The target is the TraI domain-containing protein of Pseudomonas aeruginosa.

Target sequence: MFQLLSWISRKPSPSQLTKAAPGGFLPPLSSMELLGTPRRRQLLENIWQRASLSKQQFEEIYRRPLANYAELVQQLPASENHHHAHPGGMIDHGLEIVAYALKVRQTYLLPIGAAPESQSAQAEAWSAAAAYGALAHDIGKIVVDLQVELQDGSTWHPWNGPINQPYRFKYVKSREYLRIPRHSDTQPTLIRTPVPRSFGQA

Starting minibinder sequence: MILDKYYKELEKEIKKFGKKLGLPDDFVDFLVKFMISLIETLIDIFGKTEEQQEELASVVFSAFKTPLKRQFKKHYDD

The predicted pose of the binder on its target:
Amino acid sequence: MFQLLSWISRKPSPSQLTKAAPGGFLPPLSSMELLGTPRRRQLLENIWQRASLSKQQFEEIYRRPLANYAELVQQLPASENHHHAHPGGMIDHGLEIVAYALKVRQTYLLPIGAAPESQSAQAEAWSAAAAYGALAHDIGKIVVDLQVELQDGSTWHPWNGPINQPYRFKYVKSREYLRIPRHSDTQPTLIRTPVPRSFGQA
Amino acid sequence: MILDKYYKELEKEIKKFGKKLGLPDDFVDFLVKFMISLIETLIDIFGKTEEQQEELASVVFSAFKTPLKRQFKKHYDD
């Protein structure tokens, strides 16, 4: 088990899910809530289908660590890829990276001269390492590129553990990304996606 | 089944990486522990012999050193 992510093992209190507070603060969500959207469920299914793992291995290598990752990064945007500079972009980008690493595993990782059983294990290990290395890199970028403020006024960092109170965020040198939908339910085309959906076509 | 030579080299590389990007020491420590835990988890799941464990550690270390963002962009931004 990924030991550094184990601080998330404490289940969040079954506190009510508060709606957006004035000032653009977002409630922290559970991994079930965060990963439960139709798109994220499809990405997780793709990851499951592409992995050549037992159900127990998949749980240990992907499902549980990705649930912990989701609770860590919450609805934060990805800082490096403007295609995911939207709330929840870190999760969407992260799931897409994992799915992609598994796809290229089948075409890139050549045997290092090992027996066939070792080649299969090495391919699975490679894709997990490549995926989680990329996720760790992205967490490092948000440490530098984002300011995450908790409702009590303190600053959040990933090494503090999962976000456990309402929070908001902005890019350090950019205009604010805290968007509070103030348009009616008949939203005109004024909501232009600032993030292209290029990866969503997978 | 600790592979101390890989862990020591991995820590050195992560500290060098963090220094280049100006990352806080707390985040660098987070990365070191995370990557060691990843290696140990994958070795525990797949490494049945000491030889396999050493091969897996080498594979994981190589994957971490790969410029993953560049690889991802190459195949994603087509």

However plausible they seem, the structures and binding effects described here are computed predictions, not measurements.

I'm curious: does Q71G in the binder leave the target bound more firmly than the starting design does?

Prediction: Yes, more firmly. Q71, in a binder loop, only grazes target Y100 and W126, and glycine just brushes target A134 and H137. Nearby, binder P67 settles against target A130, G133 and A134, although binder E55 loses its hydrogen bond to target Q122. Removing the side chain may let the binder lie closer to these small residues. This mutant becomes the template, the best design so far, on which further changes are made.

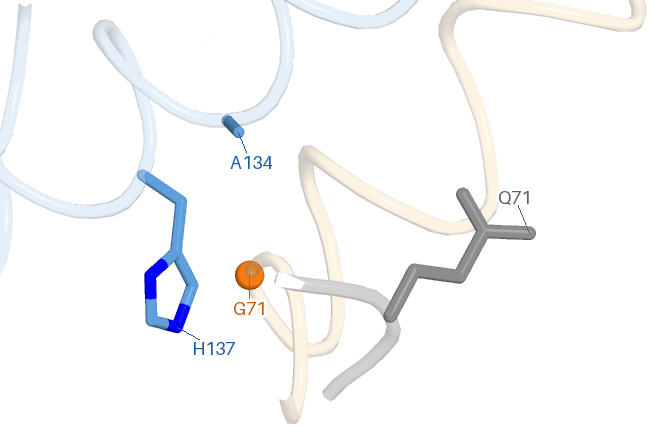
Q71G near target A134 and H137, with the old binder laid onto the new pose, the old side chain gray, the new residue orange and target residues blue. Throughout, dashed lines are the polar contacts of just the one model drawn; the discussion ignores those that don't recur across predictions.

Might the I45F mutant be expected to bind the target more poorly than the template?

Prediction: Yes, much poorer binding is expected. I45, in the binder's second helix, rests against target Q57, E60 and I61, and phenylalanine meets the same residues. Elsewhere, binder L42 gains target A129 while binder F34 loses target Y132. The contacts do not readily explain so large a drop.

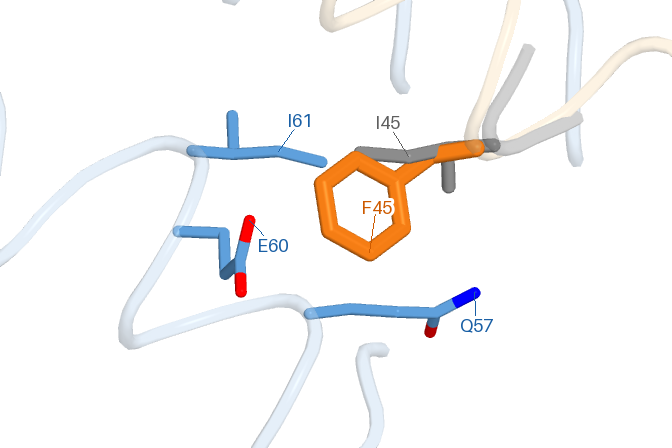
I45F with target Q57, E60 and I61.

Can you explain how A63I changes binding to the target?

Prediction: It erodes binding severely. A63, in the binder's third helix, sits against target W126. The mutant cannot be placed reliably on the target, so its contacts are unknown. A branched side chain may be too bulky for a space that suits alanine's methyl group.

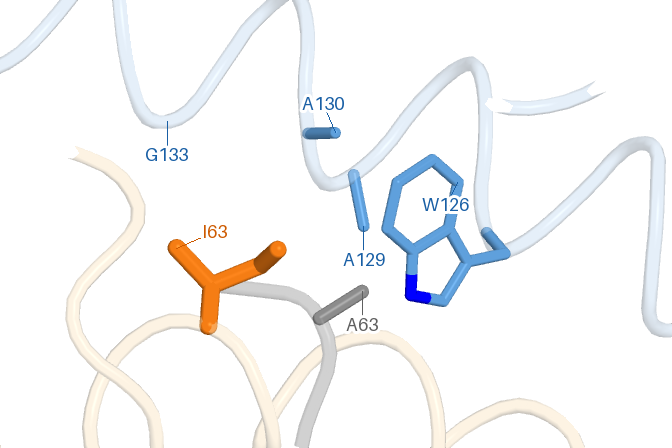
A63I with target W126, A129, A130 and G133.

What consequence does L42D have for binding to the target?

Prediction: Binding becomes far weaker. L42, in the binder's second helix, nestles among target I61, A125 and A128. No dependable bound arrangement emerges with aspartate. Burying a charge among these nonpolar side chains would probably be costly, as would giving up leucine's hydrophobic contact.

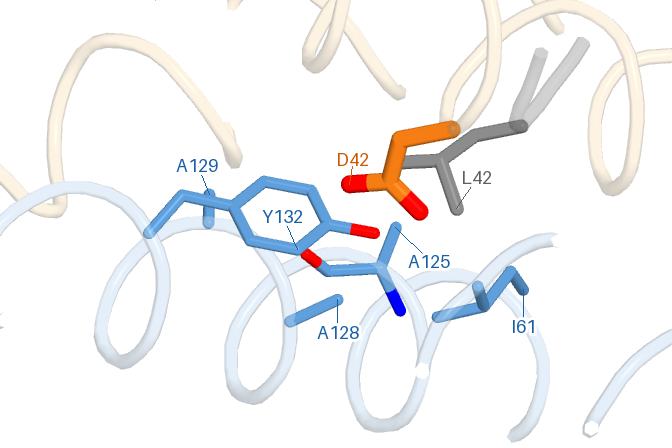
L42D with target I61, A125, A128, A129 and Y132.

I would appreciate your insight: does L31F leave the target held more firmly than the template does?

Prediction: No, much less firmly. Both leucine and phenylalanine touch target A136 from the binder's second helix. However, binder F30 loses target W7, binder P67 loses target G133, and binder F72 loses target I97. The larger ring finds no new partner and may prop the surfaces apart.

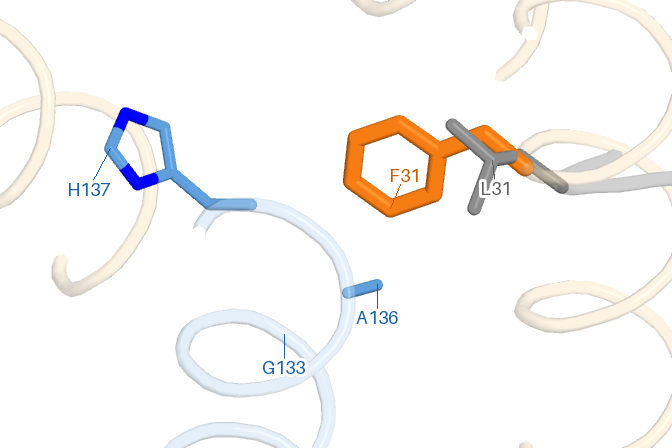
L31F with target G133, A136 and H137.

Might the L68H mutant be expected to bind more poorly?

Prediction: Yes, poorer binding is expected. L68, in the binder's third helix, skims target G133, A134, A136 and H137, whereas histidine keeps no consistent contact. Despite gains elsewhere, binder L42 and F46 lose target A128 and L53, respectively. A polar ring seems less suited than leucine to this largely nonpolar stretch.

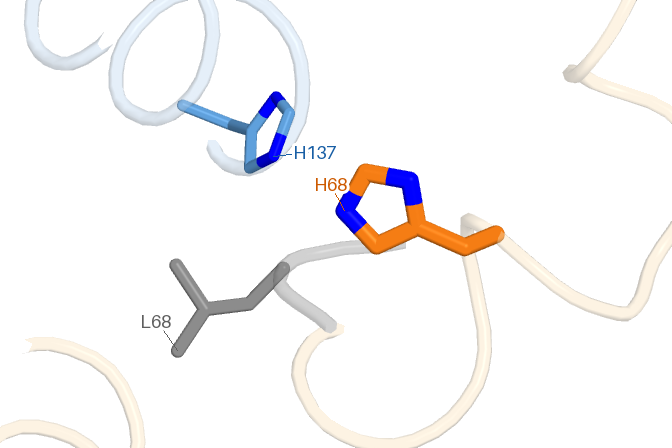
L68H with target H137, the old binder laid onto the new pose.

How does V60H change binding to the target?

Prediction: It erodes binding sharply. V60, in the binder's third helix, lies against target A129, and with histidine there is no trustworthy model of the complex. The ring is probably too large and too polar to take valine's place against a methyl group.

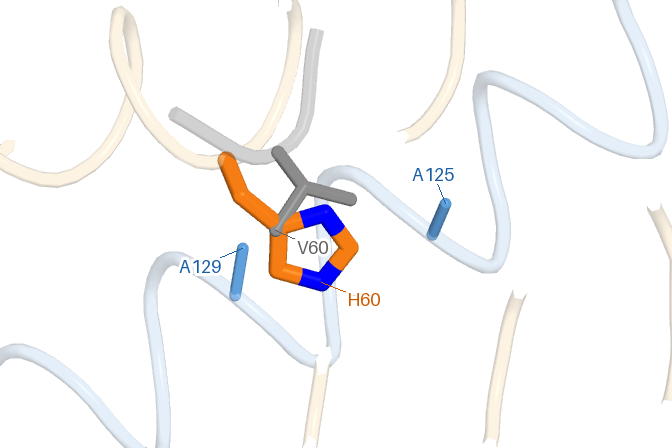
V60H with target A125 and A129.

What consequence does G71Y have for the binder's hold on the target?

Prediction: Binding becomes weaker. Where glycine lies lightly by target A134 and H137, tyrosine reaches from the binder loop to target V104. The binder shifts, and its P67 comes away from target A130, G133 and A134, the very contacts that arrived with glycine. This supports the idea that leaving room here is worth more than a direct side-chain contact.

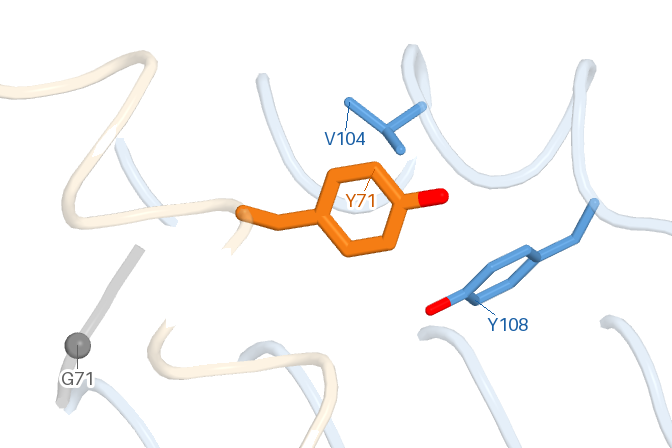
G71Y with target V104 and Y108, the old binder laid onto the new pose.

I'm curious about I45Q: does it leave the target bound more firmly than the template does?

Prediction: No, less firmly. In the binder's second helix, isoleucine spans target Q57, E60 and I61, while glutamine keeps only I61 and forms no hydrogen bond to the target in return. Since phenylalanine also fares worse here, the site seems to prefer a compact, branched hydrophobic side chain.

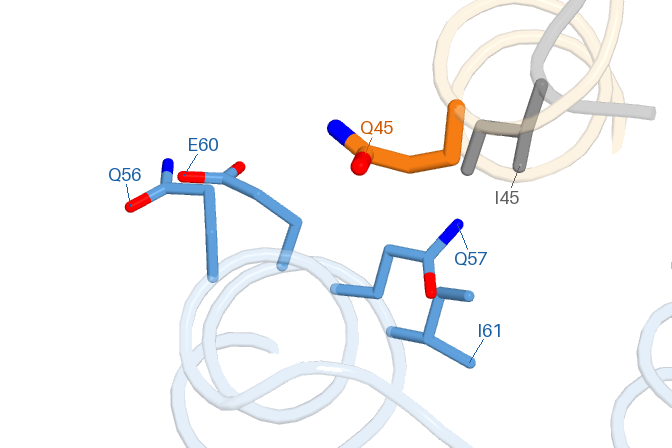
I45Q with target Q56, Q57, E60 and I61.

Might the F27L mutant be expected to bind the target more poorly?

Prediction: Yes, poorer binding is expected. F27, early in the binder's second helix, covers target I139, G140, V143, P158 and W159. Leucine no longer reaches I139 or P158. The binder shifts, and its F30 takes up those residues, but its L23 loses target G140 and V143. A broad aromatic face may seat this end of the helix better than leucine can.

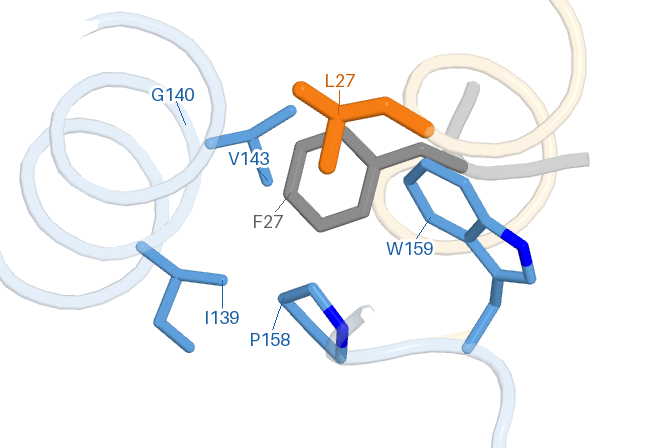
F27L with target I139, G140, V143, P158 and W159.

Briefly, how does E55Y change binding to the target?

Prediction: It erodes binding greatly. E55, in the binder's third helix, makes only glancing contact with target S118 and Q122. Tyrosine leans on Q122 and hydrogen-bonds to it, but binder L56 and V59 both lose that residue, and binder L42 loses target A128. The ring may win its contact by displacing neighbors that contribute more.

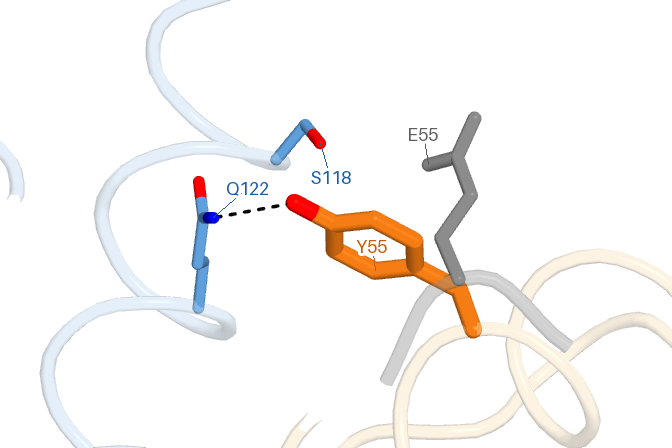
E55Y with target S118 and Q122.

What consequence does F27W have for binding to the target?

Prediction: Binding becomes stronger. From the binder's second helix, tryptophan keeps target G140 and W159 but gives up I139, V143 and P158, so its own contacts do not explain the gain. Elsewhere, binder F30 meets target W159, binder F64 meets target Y132, and binder E55 recovers its hydrogen bond to target Q122. The wider ring may help the whole binder settle, in keeping with the poorer showing of the smaller leucine. This mutant, carrying Q71G and F27W, becomes the template.

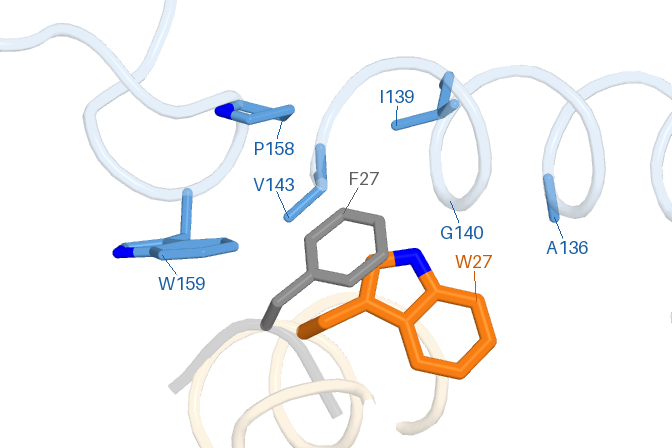
F27W with target A136, I139, G140, V143, P158 and W159.

I would welcome your view: does V60T leave the target bound more firmly than the new template does?

Prediction: No, less firmly. Threonine, like valine, touches target A129 from the binder's third helix, and binder E55 even gains a hydrogen bond to target S118. The contacts alone do not account for the loss. The two side chains are similar in shape, so the likely cost is a hydroxyl in a nonpolar spot, which also fits the result with polar histidine.

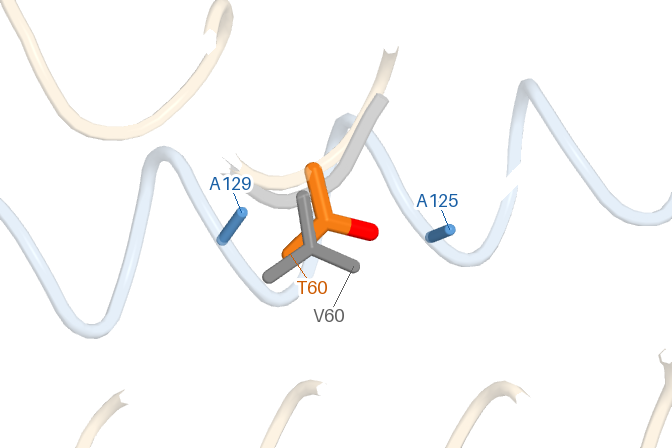
V60T with target A125 and A129.

Might the A63S mutant be expected to bind more poorly than the template?

Prediction: Yes, far poorer binding is expected. In the binder's third helix, serine loses alanine's contact with target W126 and only brushes target A129 and A130. The binder moves, and its L42, F46 and L56 part from target I61, L53 and Q122, respectively. With isoleucine also faring badly, this position appears to need a side chain that is both small and nonpolar.

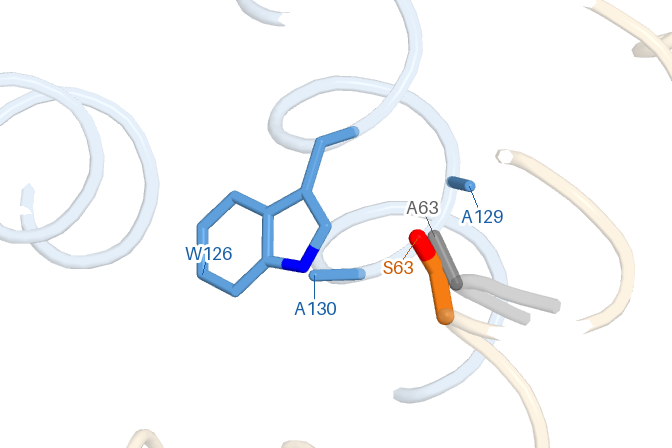
A63S with target W126, A129 and A130.

Can you say how L42Y changes binding to the target?

Prediction: It erodes binding severely. Leucine in the binder's second helix fits among target I61, A125 and A128, while the tyrosine mutant's position on the target is too uncertain to yield contacts. Its long, rigid ring probably overfills the space. Taken with aspartate, this suggests that both size and nonpolar character matter here.

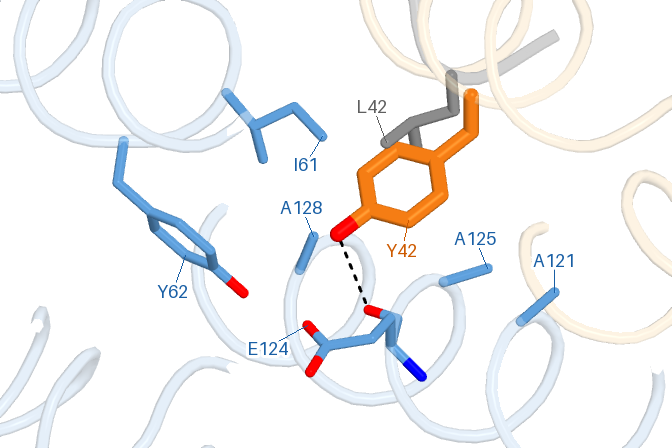
L42Y with target I61, Y62, A121, E124, A125 and A128.

Which design comes out best overall?

Prediction: The mutant carrying Q71G and F27W, which is expected to bind more firmly than the starting design and has a confidently modelled interface.

Final sequence: MILDKYYKELEKEIKKFGKKLGLPDDWVDFLVKFMISLIETLIDIFGKTEEQQEELASVVFSAFKTPLKRGFKKHYDD

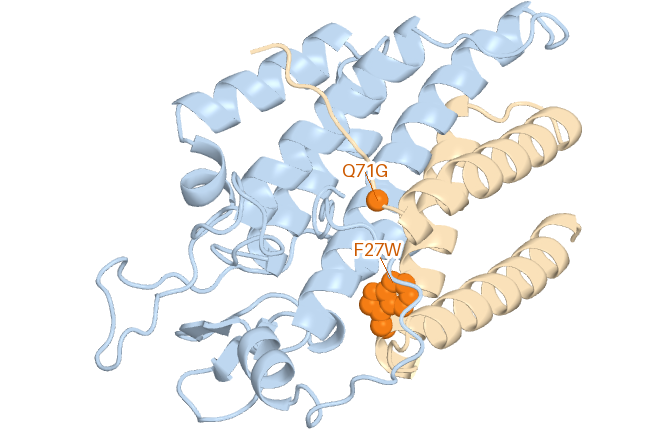
The whole final complex, with the target pale blue, the binder pale orange and the changes F27W and Q71G marked by orange spheres.

What does this target want from a binder?

The predictions favor a mostly hydrophobic face on the binder's second and third helices, fitted closely to the target's alanine- and glycine-rich stretch from A125 to G140. At its center, they favor modest nonpolar side chains: binder L42 against target I61, A125 and A128, binder V60 against target A129, and binder A63 against target W126. Leucine is preferred to the rings tried at binder positions 31 and 68, near target A136, and isoleucine is preferred at position 45, beside target I61.

A large aromatic residue is favored at binder position 27, against target G140 and W159. Glycine is favored at position 71, apparently because it lets binder P67 lie against target A130, G133 and A134. Binder F30, F34, L38, F46 and F72 also carry the modelled interface, as does a hydrogen bond from binder S37 to the backbone of target Q3, though no mutant tests them.

The predictions argue against polar or charged replacements at binder positions 42, 45, 60, 63 and 68, against added bulk at 31, 42, 45, 55, 60, 63 and 71, and against shrinking position 27. A new contact, even a hydrogen bond, seems not to pay when neighboring residues lose theirs.